# A nanobody against a DUF3791 protein

The surface this nanobody covers is largely helical, with a row of acidic side chains, several nonpolar ones and an adjoining loop. It belongs to a DUF3791 domain-containing protein from Bacteroidaceae.

Target sequence: MTDEARQNILDEKFSHIIVALSEQHNISIEQAMDIFYNSTTSQLIEEGVADLHCRSSKYLADVIWDEYMANETNQNTNNKEF

Starting nanobody: EVQLVESGGGLVQPGGSLRLSCAASGRTFSHRAMAWYRQAPGKGRELVAGISSDGDTDYADSVKGRFTISRDNAKNTLYLQMNSLRPEDTAVYYCAAANPGLVFLLRDHPSIVDYWGQGTLVTVSS

Backbone model:
């Protein structure tokens, strides 16, 4: 498989995951794209780790959302009063 | 920032039991895969048991049926119940937290571990 053909297949898979993220969590496509492309999971999918690219787009969207929440849970966004 | 603090290690006779605990601070616990790794003297670090963010488990073949991993998300605590201990279980045991929260990645891709505890020594000796 050529690198160009492989990238086209991945690009279509990525779009399906991004749409699933948007629909599952009621966020904009722009927000879903940001979450997706900043995730470690998207890099693992692109690299072919553990055949993640073979999992459903809904499943991968759930995984990416849990990763996002893990990084945002207990995020200290409060202003330090000290 | 995430801290993992192991406890419960010690000296135990073969055939005995021990329960390890790992207290997690911060935002790490409920959305991450958690694991116990161990490192025997002169050996590499190996996965003992892992548990996904949704509770699916995986075990090294050498500990199946003897060890049980569990998590309590309300207490941000990971456990390892070790039964029927053998001298070859002697090692420093490490708590680990990984993102994404998938257990099946931990054995072959330990580089996804974000946080390690400092370890607790388990010695099994007759």
């Amino acid at each position: 498989m050529t690198d160009e053909a492989r990238q086209n297949i991945l690009d279509e898979k990525f779009s399906h995951i991004i749409v699933a993220l948007s629909e599952q969590h009621n966020i904009s496509i722009e927000q879903a794209m940001d979450i997706f492309y900043n995730s470690t999971t998207s890099q693992l999918i692109e690299e072919g780790v553990a055949d993640l690219h073979c999992r459903s787009s809904k499943y991968l969207a759930d995984v990416i959302w849990d990763e996002y929440m893990a990084n945002e849970t207990n995020q200290n966004t409060n202003n330090k009063e000290f | 920032e995430v801290q993992l603090v192991e406890s419960g290690g010690g000296l135990v006779q073969p055939g005995g039991s021990l329960r390890l605990s790992c207290a997690a601070s911060g935002r790490t616990f409920s959305h991450r895969a958690m694991a116990w790794y161990r490192q025997a003297p002169g050996k590499g670090r190996e996965l003992v048991a892992g548990i996904s963010s949704d509770g699916d488990t995986d075990y090294a073949d050498s500990v199946k049926g003897r060890f049980t991993i569990s998590r309590d998300n309300a207490k941000n605590t990971l456990y390892l119940q070790m039964n029927s201990l053998r001298p070859e279980d002697t090692a420093v045991y490490y708590c680990a937290a990984a993102n994404p929260g998938l257990v099946f990645l931990l054995r072959d891709h330990p580089s996804i571990v974000d946080y390690w505890g400092q370890g607790t020594l388990v010695t099994v000796s007759s």

All structures here are computed rather than measured, as is every verdict on whether binding strengthens, weakens or holds. Residues are numbered sequentially along each chain, not by an antibody scheme. Each mutant is made from and compared with the incumbent, the best design so far, and mutations are always in the binder.

## CDR1 and CDR3 across the helices and loop

What do H31R, S52A, D58N and P100S do to the starting design?

Predicted affinity falls sharply. In the start, the binder's H31 in CDR1 rests against target D66, M69 and A70, and its P100 in CDR3 meets target L44. CDR2's S52 and D58 make no lasting contact. The mutant cannot be placed reliably, so disruption at 31 or 100 is only a plausible cause.

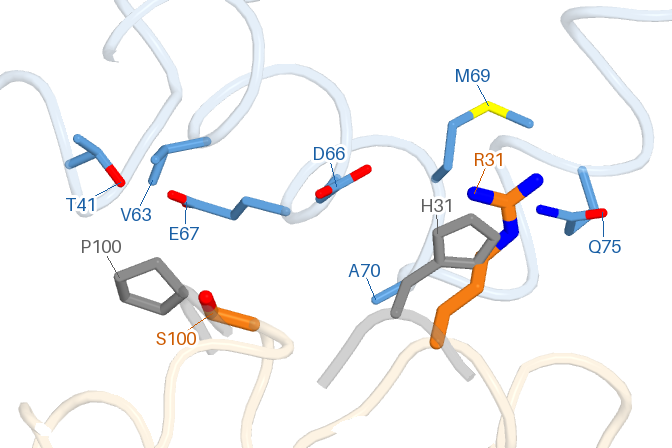
H31R and P100S near target D66, E67, M69 and A70, with old side chains gray, new ones orange and target residues blue. Here and below, any dashes link polar atoms that lie close in one sampled model; a bond that most other predictions lack is treated as absent in the text.

How does a mutant with G26H, R27V, F104A and L105M fare?

It comes out far behind in the prediction. The binder's F104 lies against target A50, L52 and R55, while its R27 and L105 only graze the target and G26 has no steady partner. No dependable pose emerges, but trimming the ring to alanine could leave that partly nonpolar patch uncovered.

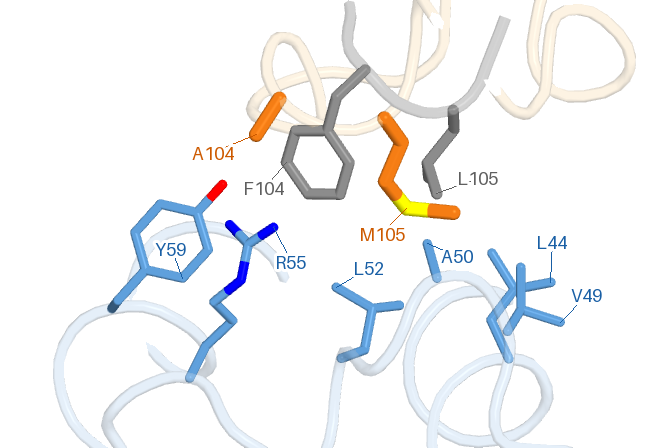
L105M and F104A beside target V49, A50, L52 and R55.

What follows from H31R, P100K and F104P?

A large fall in predicted affinity follows. All the replaced residues touch the target, together reaching from L44 and L52 to A70. Where their replacements sit is uncertain, although added positive charge is evidently not enough to suit this acidic surface.

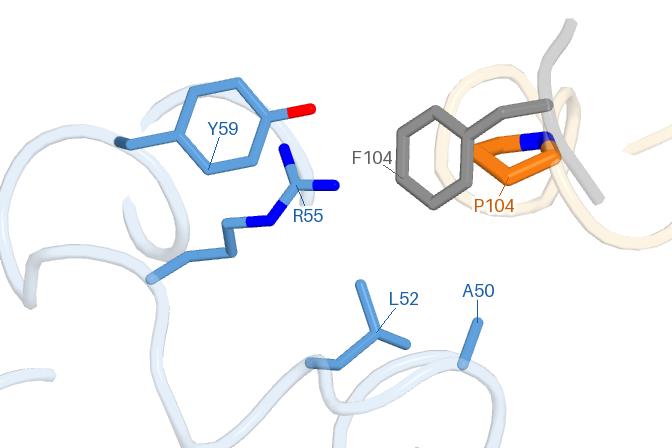
F104P, laid onto the incumbent's pose, near target A50, L52, R55 and Y59.

Where do G26Q, R27T, P100V and L102W leave the design?

They leave it far behind in the prediction, and the start remains the incumbent. The binder's L102 sits on target V63 and its P100 on L44, whereas the CDR1 positions are peripheral. Tryptophan may be too bulky at 102, though there is no trustworthy pose to check.

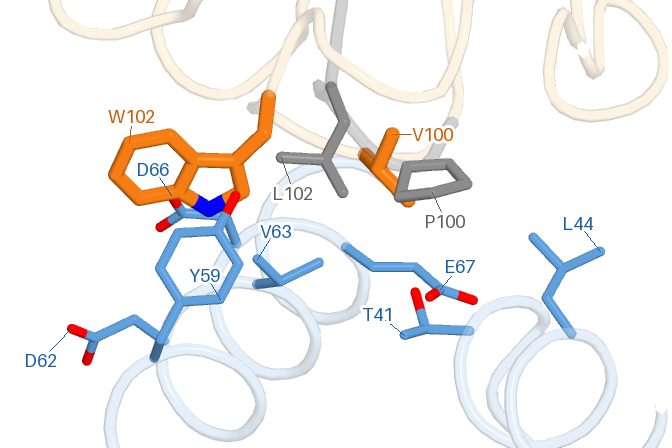
L102W and P100V with target L44, Y59, V63 and E67.

What happens with H31I, P100I and S111E?

Predicted affinity rises, and this mutant becomes the incumbent. The binder's I31 keeps target M69 and A70, suitable partners for a nonpolar side chain, but gives up D66. Its I100 meets target T40 and E67 where proline met L44, and position 111 has no steady contact before or after.

Elsewhere in CDR1, T28 and the backbone of R27 gain hydrogen bonds to target E72, and T28 also touches Q75. A better-seated CDR1 may explain the gain, but no single mutation can be credited.

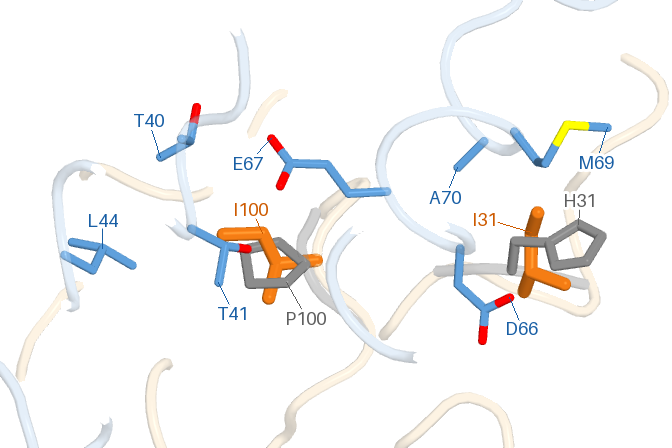
P100I and H31I among target T40, L44, E67, M69 and A70.

How do I31H, I100P and F104P compare with this incumbent?

The mutant trails by a wide margin in the prediction and has no reliable pose. It keeps E111 but gives up both isoleucines, along with the ring that covers target A50, L52 and R55. Proline probably reaches less of that patch, and it also restricts the CDR3 backbone.

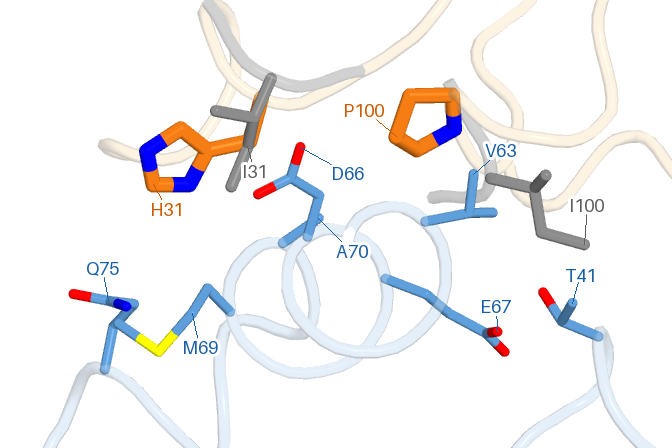
I100P and I31H, laid onto the incumbent's pose, near target D66, E67, M69 and A70.

What if I31 stays while I100P, F104P and E111S are made?

Predicted affinity again falls steeply. The side chains that meet target T40 and E67 and the patch around L52 are replaced, and the new arrangement is unresolved. Keeping the binder's I31 does not offset these CDR3 changes.

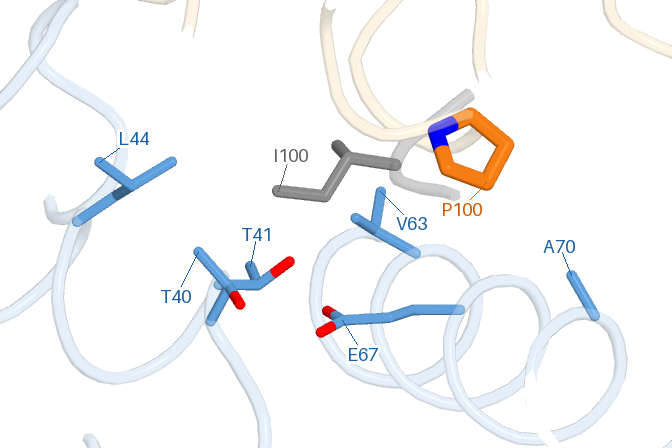
I100P near target T40, T41, L44 and E67.

What is the effect of R27G, I31N and N99T?

This mutant comes out far behind in the prediction. In the incumbent, the binder's R27 meets target E72 and Q75, its I31 covers M69 and A70, and its N99 touches A70. A flexible glycine and a polar residue at 31 might loosen the hold on this helix end, but the mutant's own contacts are unknown.

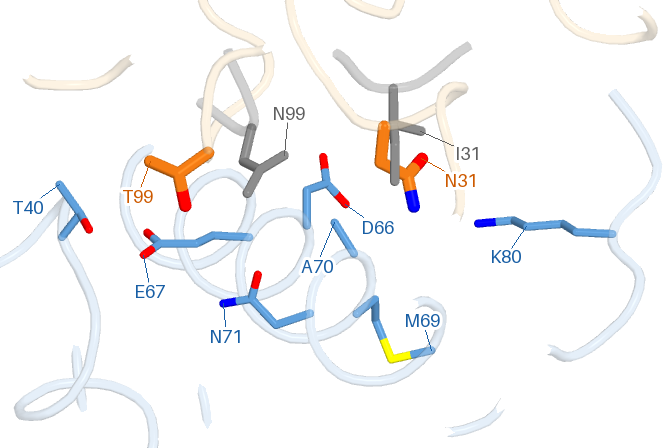
I31N and N99T beside target D66, E67, M69 and A70.

How does the design respond to I100P, F104D, R107P and E111S?

Its predicted affinity drops a long way, and no convincing pose is found. Aspartate could in principle pair with target R55, but it is a poor substitute for a ring against A50 and L52. The binder's R107 and E111 have no steady partners, though prolines at 100 and 107 could reshape CDR3.

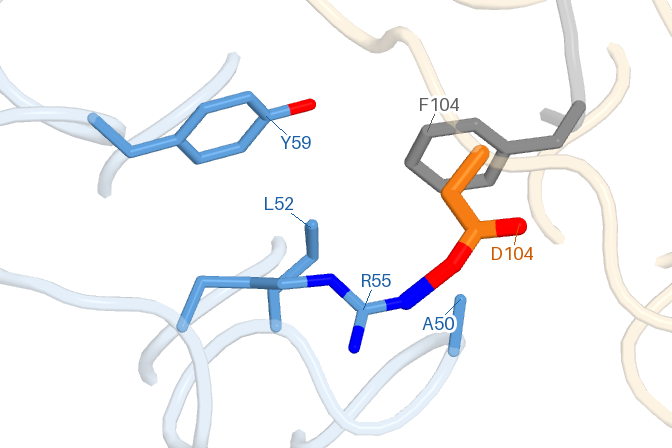
F104D with target A50, L52, R55 and Y59.

## The helix from Y59 to E72 and its neighbors

What comes of G26Y, T28Y, N99L and I112V?

Predicted affinity falls heavily. The incumbent's T28 hydrogen-bonds to target E72 and to the backbone of A70, a close fit that a much larger tyrosine would struggle to copy. Its N99 also touches target A70, while its G26 and I112 only brush the surface. Without a credible pose, the cause remains an inference.

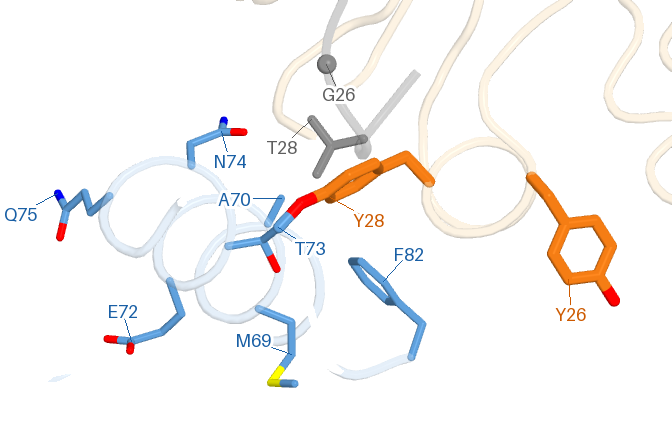
T28Y and G26Y near target A70, E72, T73 and Q75.

What do I31H, I100P, G101N and F104P do together?

They come out ahead in the prediction, and all are carried into the new incumbent. Where glycine had no steady contact, the binder's N101 hydrogen-bonds to target D66, as do its H31 and S53. Amide, imidazole and hydroxyl groups are all good donors for a carboxylate.

The binder's P100 retains target T40 and E67. Its P104 only skims target R55 and Y59, but its L102 now reaches L52. There are possible costs: CDR1 loses hydrogen bonds to target A70 and E72, and the binder's D54 approaches the similarly charged target D62.

This design differs from the earlier I31H, I100P, F104P mutant only by G101N. In this background, therefore, the asparagine turns a large predicted loss into a gain, probably by anchoring CDR3 on target D66.

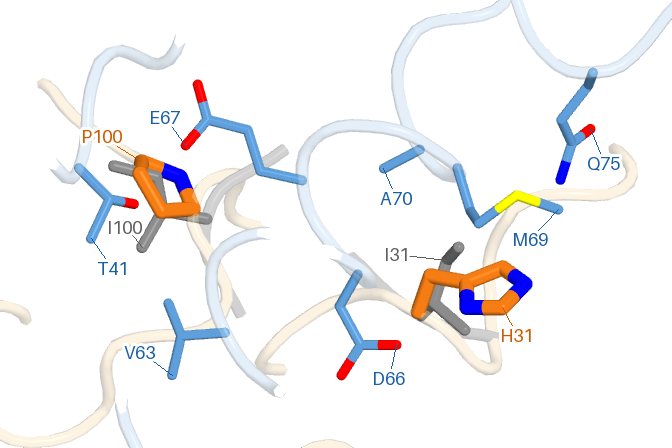
I100P and I31H with target D66, E67, M69 and A70.

Where does a mutant with H31R, R32Y, P100K and I112V land?

It lands far behind in the prediction, with its placement uncertain. It replaces the histidine bonded to target D66, the arginine on A70 and the proline on T40 and E67; the binder's I112 has no regular partner. Long cationic side chains may fit poorly where compact ones sat, despite the nearby acids.

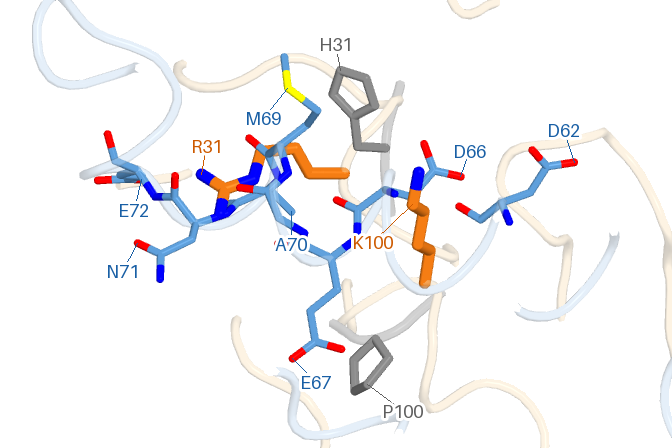
H31R and P100K, laid onto the incumbent's pose, near target D66, E67, M69 and A70.

What about H31I, P100L, N101V and P104D?

Predicted affinity falls by a large margin. Isoleucine and valine cannot supply the side-chain hydrogen bonds that the binder's H31 and N101 give target D66. That is a likely cost, although no firm pose is available and the changes at 100 and 104 may contribute.

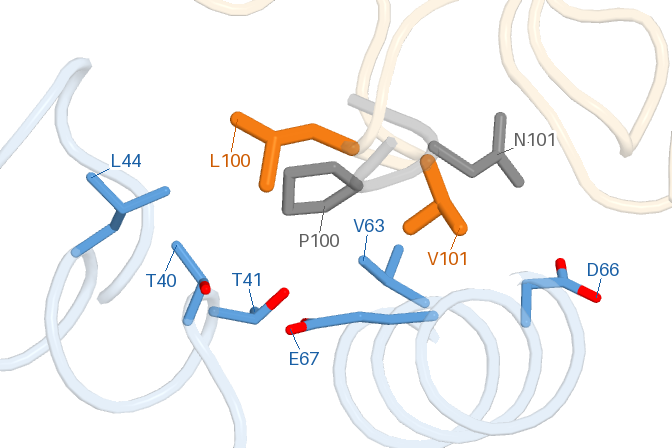
P100L and N101V, laid onto the incumbent's pose, near target T40, V63, D66 and E67.

How do H31R, P100N and N101R change the prediction?

The mutant comes out far behind. Its R101 looks well supplied, with salt bridges to target D62 and D66, contact with V63 and a backbone hydrogen bond to Y59. However, the pose shifts: binder positions 31 and 53 stop hydrogen-bonding to target D66, and positions 99 and 100 leave E67. These losses may outweigh both the salt bridges and the bonds CDR1 regains to target A70 and E72.

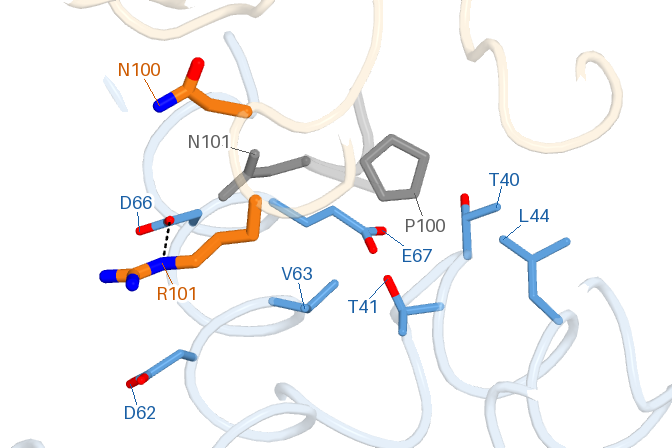
N101R and P100N among target T40, D62, V63, D66 and E67.

What results from R27Q, S53K, P100H and N101L?

The result is a steep fall in predicted affinity. The binder's S53 and N101 both donate to target D66; lysine is much longer than serine, and leucine has no side-chain donor. Its P100 contacts are also at stake, whereas R27 has none that persist. The mutant's pose is too uncertain to confirm a cause.

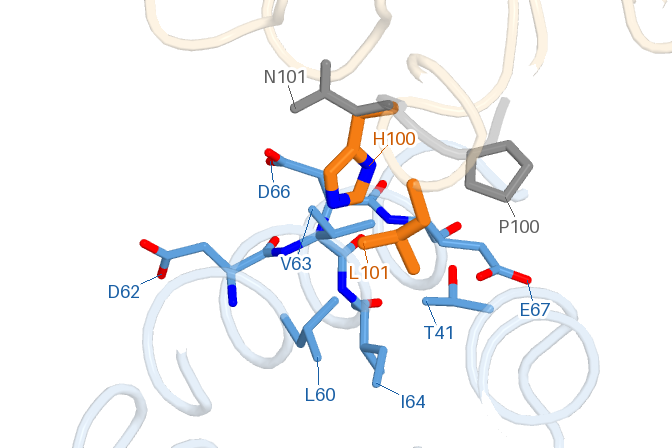
N101L and P100H, laid onto the incumbent's pose, near target D62, V63, D66 and E67.

What if N101 stays while H31I, P100I and P104D are made?

Predicted affinity falls sharply, and no settled pose appears. These isoleucines belonged to an earlier incumbent, but alongside G101 and F104. Here, losing the histidine's bond to target D66 may matter more, or aspartate may be unwelcome where proline skims target R55 and Y59.

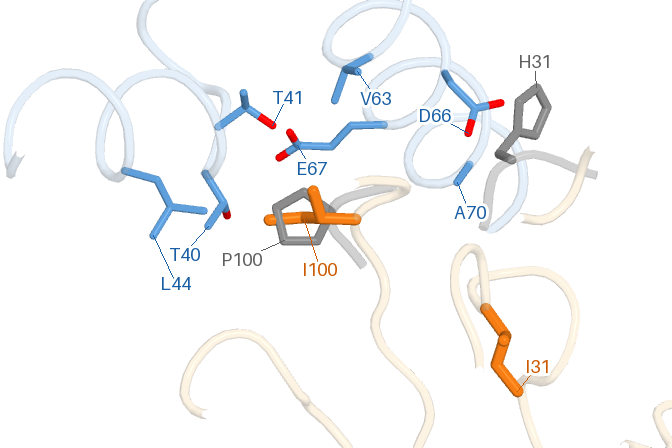
P100I and H31I beside target T40, D66, E67 and A70.

How does the combination T28E, R32V, N99Y and P104W perform?

It finishes far behind in the prediction. The incumbent's T28 and R32 lean on target A70, and its N99 on E67. Glutamate brings negative charge toward an acidic helix, and the large rings could crowd CDR3, but neither idea can be checked without a reliable pose.

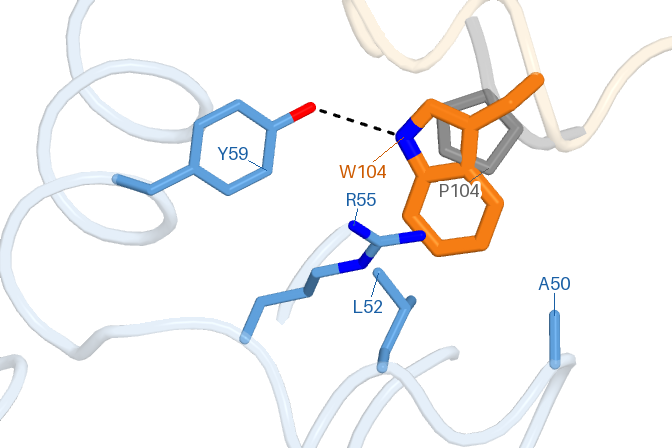
P104W near target A50, L52, R55 and Y59.

What do H31R, N101R and V103G bring?

They bring a large fall in predicted affinity. The binder's R31 trades target D66 for a hydrogen bond to T73, its R101 forms a salt bridge with D66, and position 103 still has no steady contact. The pose shifts, with binder S53 leaving target D66 and binder N99 moving from target E67 to the backbone of V63. As in the other mutant with both arginines, the long side chains seem to displace a closer-fitting set of donors.

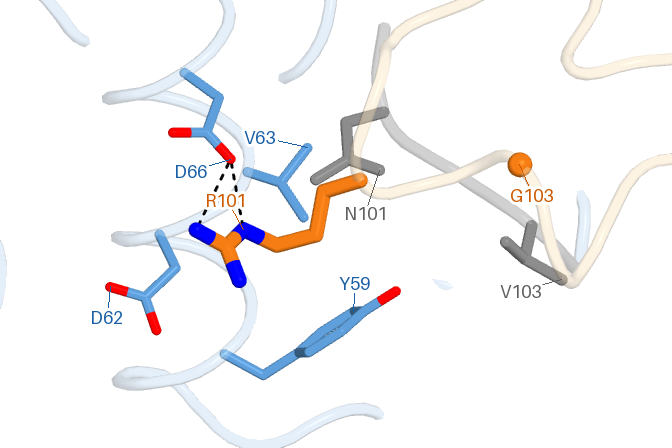
N101R and V103G with target Y59, D62, V63 and D66.

## The whole interface

The best design overall is the incumbent formed by I31H, I100P, G101N and F104P. It differs from the start by G101N, F104P and S111E, comes out far ahead of it in the prediction, and has a confidently modelled interface.

Final nanobody: EVQLVESGGGLVQPGGSLRLSCAASGRTFSHRAMAWYRQAPGKGRELVAGISSDGDTDYADSVKGRFTISRDNAKNTLYLQMNSLRPEDTAVYYCAAANPNLVPLLRDHPEIVDYWGQGTLVTVSS

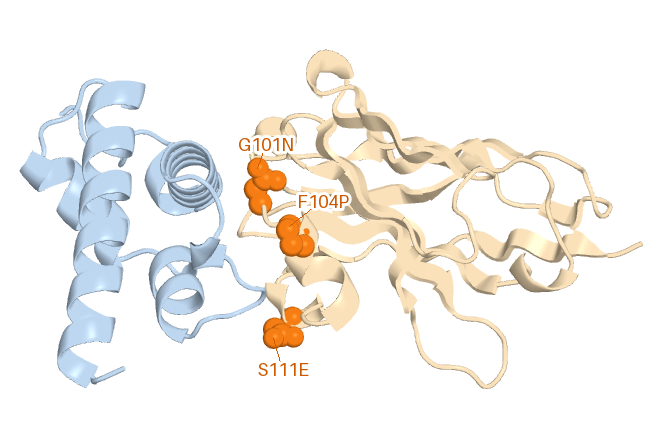
The final complex, with the target pale blue, the binder pale orange and side chains that differ from the start as orange spheres.

The predictions favor compact hydrogen-bond donors around target D66: histidine at binder position 31, serine at 53 and asparagine at 101, which has the most direct evidence. Around them, the binder's T28 and R32 rest on target A70, its N99 on E67, and its P100 on T40 and E67. Nonpolar cover comes from binder L102 on target L52, Y59 and V63, and binder L105 on V49, A50 and L52, with binder H109 also against V49.

Some preferences depend on context. Isoleucines at 31 and 100 come out ahead alongside G101 and F104, whereas proline at 104 does so only with N101. The predictions disfavor every mutant with arginine at 31 or 101, a nonpolar replacement for N101, or aspartate at 104, although each carries other mutations too. On this acidic helix, they favor short, well-placed donors over long, positively charged side chains, even ones that form salt bridges.